The starting design, a 66-residue helical minibinder, had no reliably predicted position on its target, a DUF3601 domain-containing protein from Gammaproteobacteria. All structures and binding effects described here came from computation rather than measurement.

Target sequence: MNDWLDKQDREYRHLKAGQSYRVARAFRDYDGQCHEEGETFEFLGANFVPYHDGLSLFVRREGHEEQIRLQLHPEEQQDIIEQLGAYLSPLS

Starting binder: ESERRREERRRFLEILLRMYEMHRRGLVRITRRNIEEMLEMFREEHPDAFTEEEYREIREALLALA

The two are predicted to dock like this:
Amino acid sequence: MNDWLDKQDREYRHLKAGQSYRVARAFRDYDGQCHEEGETFEFLGANFVPYHDGLSLFVRREGHEEQIRLQLHPEEQQDIIEQLGAYLSPLS
Amino acid sequence: ESERRREERRRFLEILLRMYEMHRRGLVRITRRNIEEMLEMFREEHPDAFTEEEYREIREALLALA
Repeated sequence: MNDWLDKQDREYRHLKAGQSYRVARAFRDYDGQCHEEGETFEFLGANFVPYHDGLSLFVRREGHEEQIRLQLHPEEQQDIIEQLGAYLSPLS
Repeated sequence: ESERRREERRRFLEILLRMYEMHRRGLVRITRRNIEEMLEMFREEHPDAFTEEEYREIREALLALA
């Protein structure tokens, strides 16, 4: 059971829970993982943690639930979040 | 000790100011959930920064603005 998903925002910017997206522009997340163009996932929800300036995007990819973690600092991933539609496109 | 508490309170204010700045930029929404999570995390790390009553008053004030 995904009880923590019940406590997530089901919409974030243009992302809606249950819908699928494609990486349209490659980027590196806060954990250092690269997300290449063409990678796809289902969006499950988002959580913003003010104490850490952290944004987690919860996704399902190839049957596995994962997090894409981003930091909202200019020297980190703030630019990615500001231009999120350029990085993540709807599949349909 | 009282210098530590003043520094901890200053850090709390800095967290709030950053949170509202990001909100003003449209990057995050300020919700009951994330206010409560922030307060819980701060209180766990800095239990003596504010008294129990002050924490309650701060929580009520922040939730009233959300």

Each round mutated the reference, meaning the best design so far. Residues belong to the binder unless assigned to the target.

Round 1 introduced M19Y/M38F/F42M across helices 1 and 2, where no contacts could yet be assigned. The mutations yielded a binder predicted to grip the target less firmly than the reference. Its placement remained uncertain, leaving the loss unexplained.

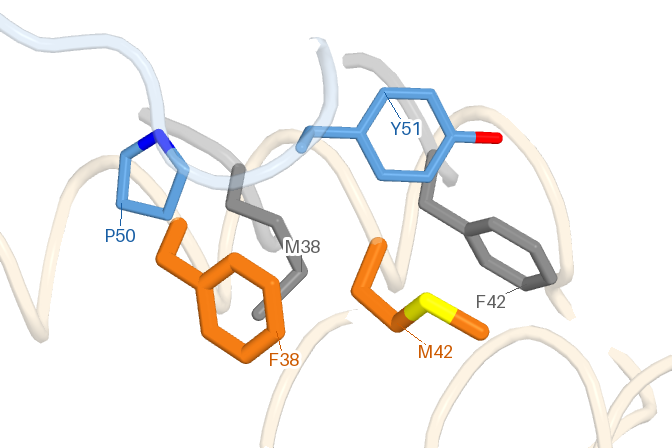
M38F and F42M near target P50 and Y51, with old side chains gray, new ones orange and target residues blue. Dashes in these pictures mark polar contacts in a single prediction; the description keeps to bonds found in a majority of the models.

Round 2 made I15R/R18K/L27P in helix 1 and the following loop, again without known contacts. Following these mutations, predicted binding was reduced. No dependable arrangement emerged to suggest why.

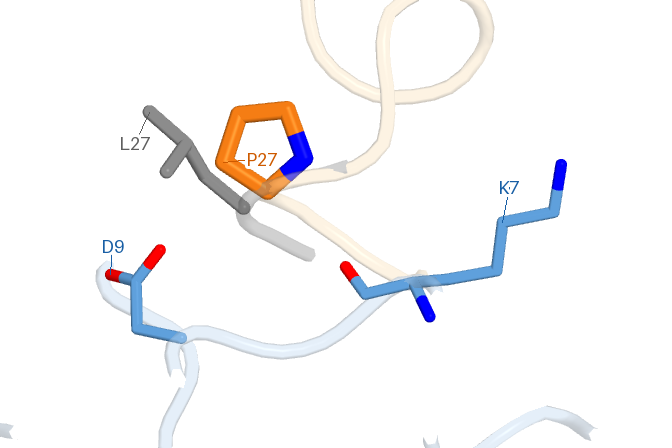
L27P near target K7 and D9, with the old binder superimposed on the new pose.

Round 3 tested R18Q/V28L/N34Y, spanning both helices and the loop of the still unplaced binder. The combination probably impaired binding, according to the prediction. This variant also lacked a settled position, and the starting design remained the reference.

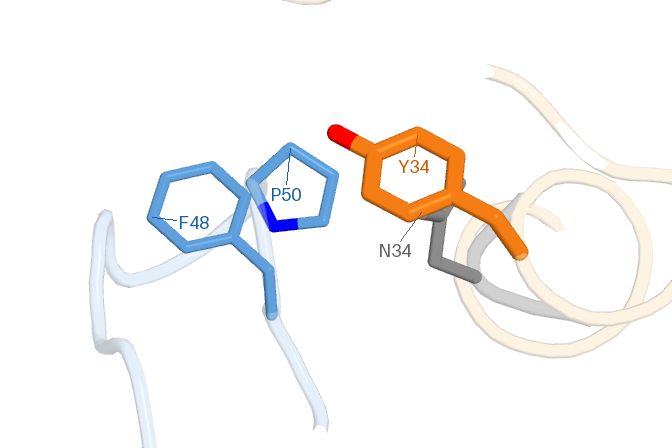
N34Y beside target F48 and P50.

Round 4 applied M22Y/E45D, one mutation in each helix, at residues with no established partners. The computed verdict was a greatly improved binder, which became the reference. Y22 lay against target F48, D53 and L72 and hydrogen-bonded to that aspartate, while D45 touched and hydrogen-bonded to target Y51. Tyrosine plausibly suited its mixed site by offering a ring to the nonpolar residues and a hydroxyl to the carboxylate, although neither mutation was tested alone.

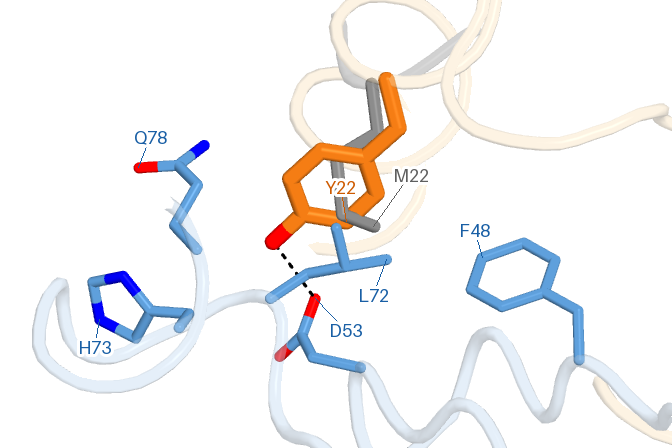
M22Y among target F48, D53 and L72.

In round 5, M38A/M41E replaced two methionines of helix 2: M38 had contacted target P50 and Y51, and M41 target V49, Y51 and H52. The variant lost much of its predicted affinity. A38 reached only target P50, while E41 hydrogen-bonded to target H52 but gave up target V49. The new bond apparently could not offset the reduced nonpolar coverage.

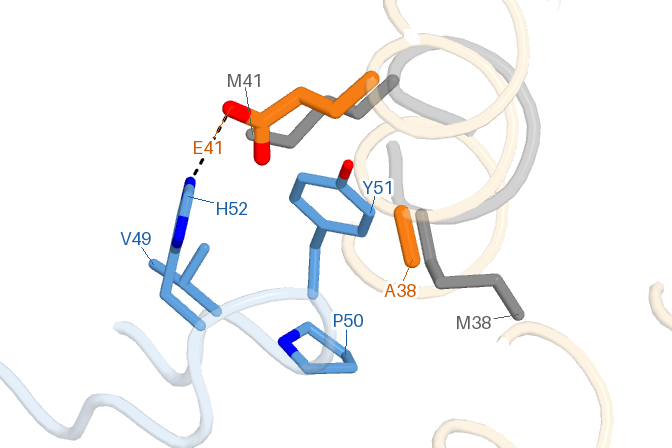
M38A and M41E against target V49, P50, Y51 and H52.

In round 6, Y22M/D45E/P47G reverted the tyrosine at target F48, D53 and L72 and the aspartate at target Y51, and changed a loop proline with no stable contact. Relative to the reference, this seemed to strongly disfavor modelled complex formation. E45 still hydrogen-bonded to target Y51, but M22 only grazed target L72 and Q78, and M19 left target F48. Loss of the tyrosine probably outweighed new hydrogen bonds from R18 to target Q78 and the target L72 backbone.

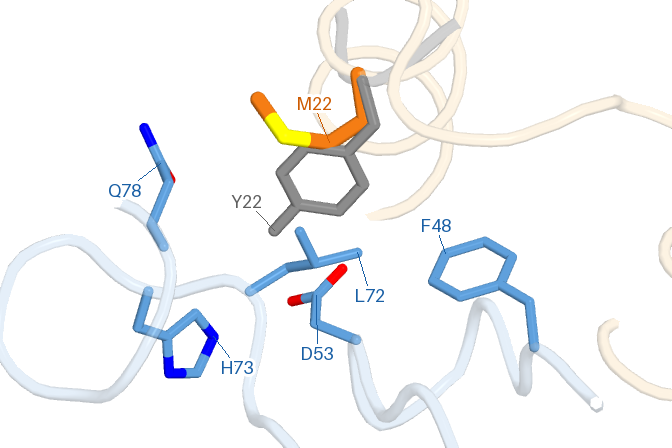
Y22M with target F48, D53, L72 and Q78.

Round 7 combined I15K/Y22M/M41E. I15 had rested on target Y51, Y22 on target F48, D53 and L72, and M41 on target V49, Y51 and H52. The resulting binder was expected to hold the target far less firmly. M22 retained only target L72 and E41 only target Y51, whose backbone accepted a hydrogen bond from K15. Thinner packing along both helices was the likely cost.

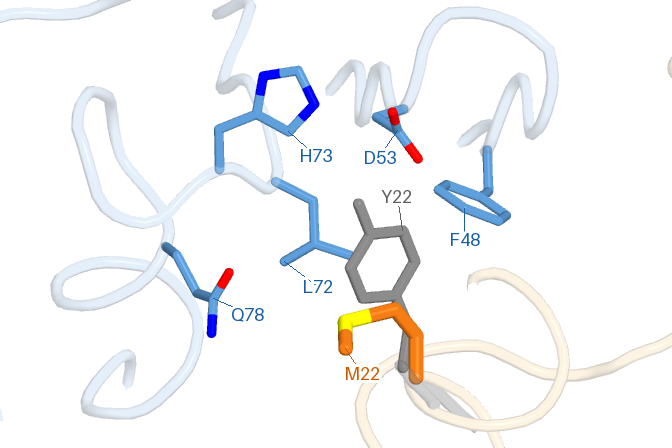
Y22M beside target F48, D53 and L72.

In round 8, R18N/Y22L altered both partners of target D53: R18 had formed a salt bridge to it while touching target H73, and Y22 had supplied a hydrogen bond. After these mutations, computed binding was sharply reduced. N18 hydrogen-bonded to target D53, and L22 still met target F48 and L72. A neutral amide and an aliphatic side chain appeared to be poor substitutes around this buried-looking carboxylate.

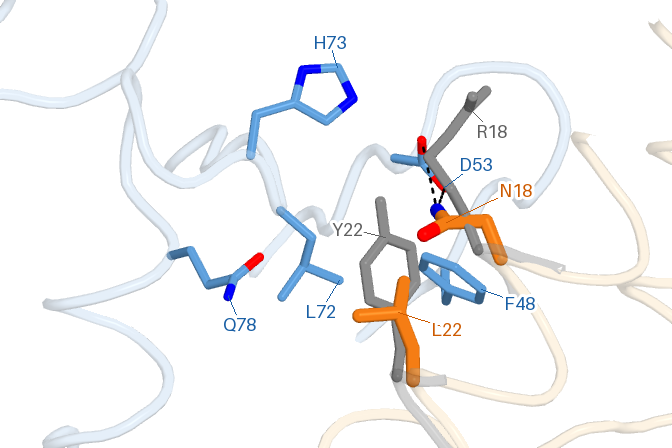
R18N and Y22L around target F48, D53, L72 and H73.

Round 9 made M19Y/Y22M/F42Y. M19 had touched target F48 and P50, Y22 had occupied its site at target D53, and F42 had met target Y51. The set probably impaired binding, though the predicted loss was smaller than in the other Y22M rounds. Both new tyrosines preserved their predecessors' contacts, whereas M22 kept only target L72. They may have partly compensated for the missing Y22.

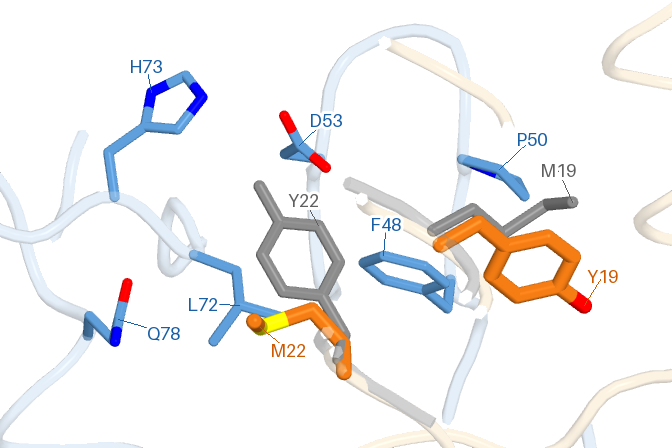
M19Y and Y22M near target F48, P50, D53 and L72.

Round 10 tested L27K/M41V. L27 had nestled against target L72, I81 and E82, its backbone hydrogen-bonded to target Y12, and M41 had covered target V49, Y51 and H52. The predicted verdict was a severely impaired binder. It could no longer be placed reliably, perhaps because a charge in the loop and a shorter, branched residue in helix 2 disturbed separate nonpolar patches at once.

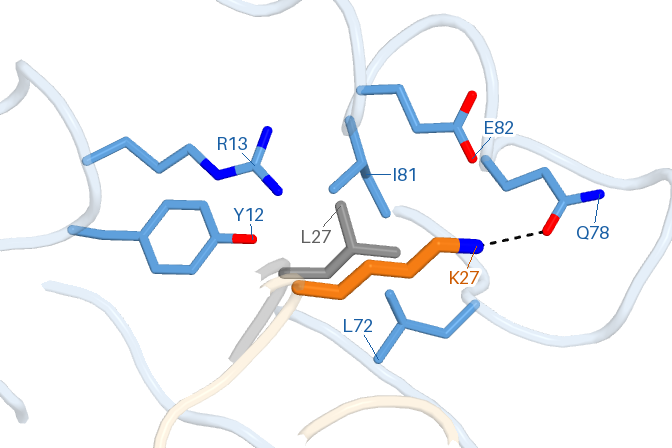
L27K among target Y12, L72, I81 and E82.

In round 11, R25K/R33V changed two arginines. R25 had paired with target E82, while R33 had touched target K7, paired with target D9 and hydrogen-bonded to target N47. The variant roughly kept its predicted affinity and was not adopted. K25 preserved the salt bridge, but V33 made no lasting contact, suggesting that the interactions of R33 contributed little overall.

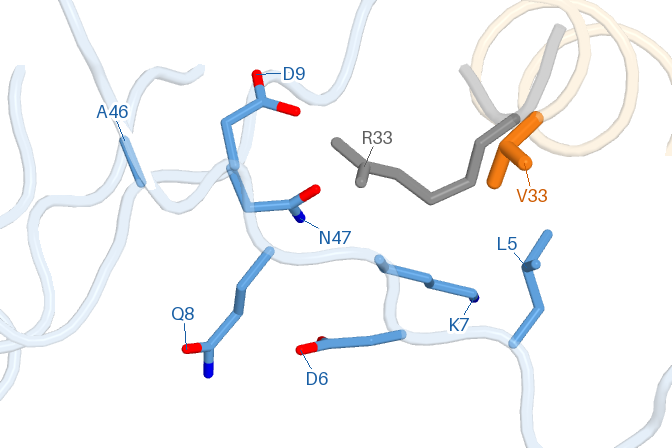
R33V near target K7, D9 and N47.

Round 12 introduced R18G/N34Q/D45R, where R18 had engaged target D53 and H73, N34 target P50, and D45 target Y51. Compared with the reference, complex formation appeared strongly disfavored in the prediction. Q34 gained a hydrogen bond to the target F48 backbone, but G18 lost contact and R45 touched target Y51 without hydrogen bonding. The missing polar interactions were a plausible cause, and glycine may also have loosened helix 1.

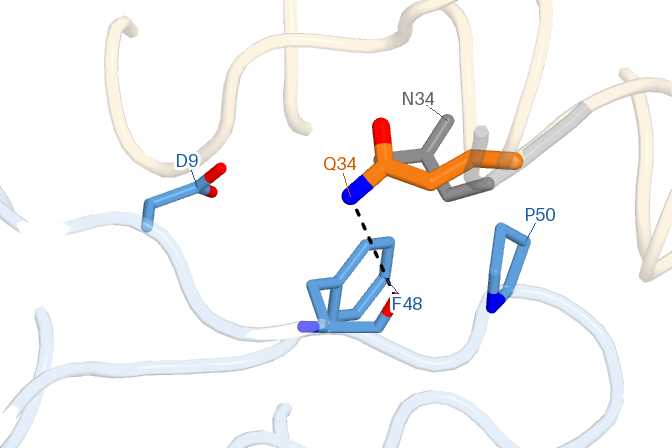
N34Q with target D9, F48 and P50.

In round 13, R33N/N34V/M41Q altered helix 2, where R33 had met target K7, D9 and N47, N34 target P50, and M41 target V49, Y51 and H52. This gave a binder with a much weaker predicted grip. N33 bonded only to the target K7 backbone, V34 touched target F48 and P50, and Q41 retained only target Y51. Since round 11 had tolerated losing R33, the other two mutations were likelier causes.

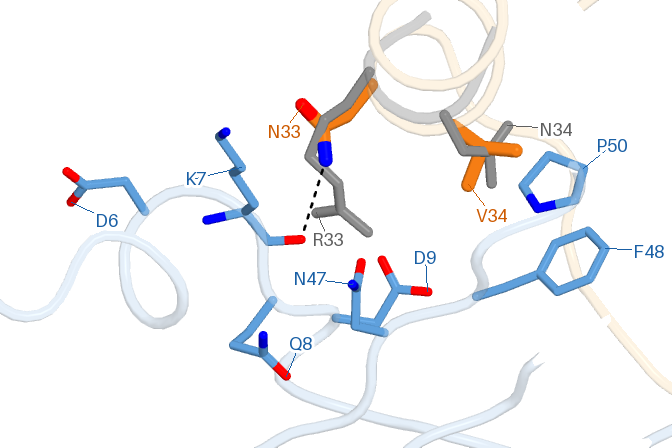
R33N and N34V beside target K7, D9, N47, F48 and P50.

Round 14 applied Y22K/L27K/R29V. Y22 and L27 had both contacted the surface around target L72, whereas R29 had merely brushed target F48. Following the mutations, modelled binding was greatly reduced. As with the earlier L27K variant, no trustworthy placement remained, possibly because lysines were costly to bury against nonpolar residues.

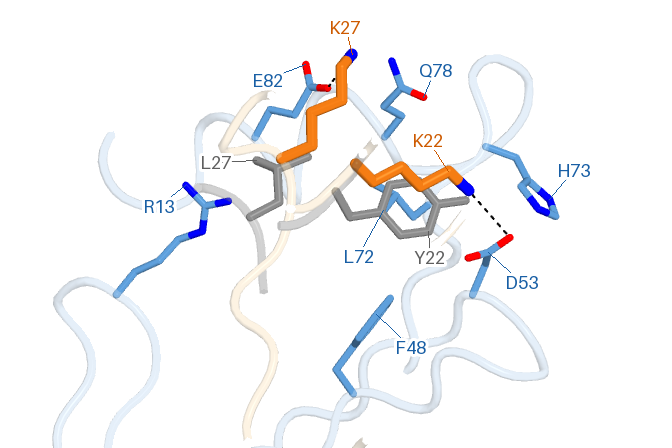
Y22K and L27K near target F48, D53, L72 and E82.

Round 15 made E1M/L17K/Y20L at the N-terminus and in helix 1, replacing residues without persistent target contacts. The prediction indicated that this probably improved binding, and the variant became the reference. The new residues made no stable contact either, while M19 lost target F48 and L27 lost target L72. The contacts therefore did not explain the gain, although an effect on the binder's own fold was possible.

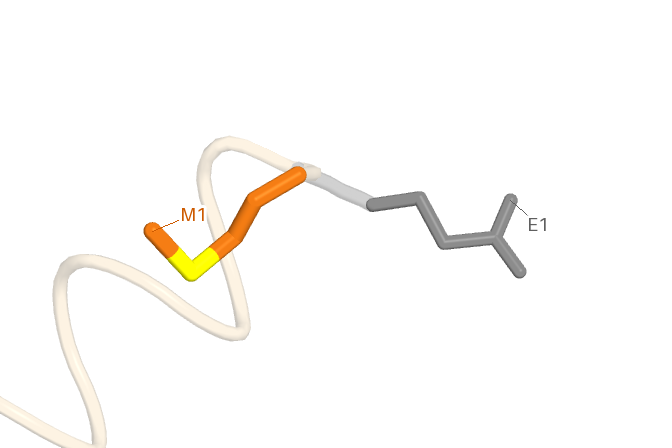
E1M, with the old binder superimposed on the new pose and no target residue near enough to draw.

In round 16, R11E/M41E replaced an arginine that had touched and hydrogen-bonded to target Y51 and the methionine over target V49, Y51 and H52. The computed verdict was an impaired binder. E11 scarcely reached target Y51, and E41 again exchanged target V49 for a hydrogen bond to target H52. Poorer coverage of this stretch probably mattered more than the return of M19 to target F48.

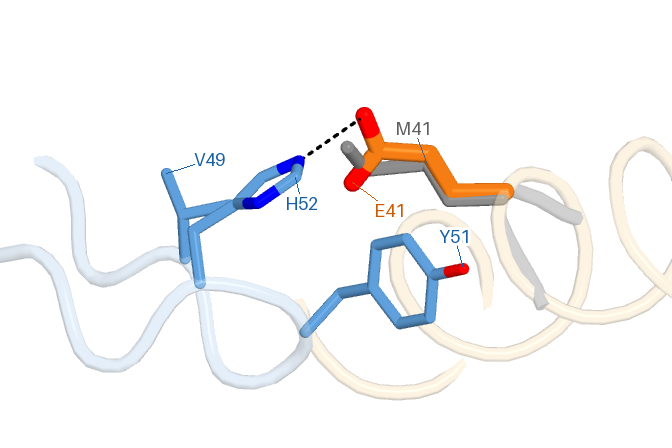
M41E against target V49, Y51 and H52.

The best design was that of round 15, carrying E1M/L17K/Y20L/M22Y/E45D. It was predicted to bind far better than the start, with a confidently modelled interface.

Final binder: MSERRREERRRFLEILKRMLEYHRRGLVRITRRNIEEMLEMFREDHPDAFTEEEYREIREALLALA

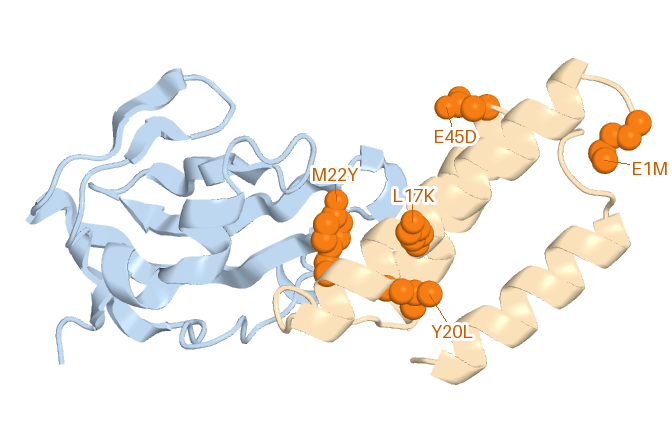
The final complex, with the target pale blue, the binder pale orange and side chains differing from the start as orange spheres.

Overall, the predictions favored a binder that covered target F48 through D53 with nonpolar side chains and well-placed polar partners, although mutations always came in groups and individual roles remained inferences. The preferred arrangement had tyrosine at position 22, joining target F48, D53 and L72, and arginine at 18, pairing with target D53. Methionines at 38 and 41 covered target V49 through H52, while target Y51 was surrounded by nonpolar I15 and F42 and hydrogen-bonding R11 and D45. Leucine at 27 met target I81, and either arginine or lysine at 25 paired with target E82, whereas R33 appeared dispensable. The predictions disfavored combinations that replaced Y22 or R18, shortened M38, put a shorter or polar residue at 41, placed lysine at 27, or reversed the charge at 11 or 45.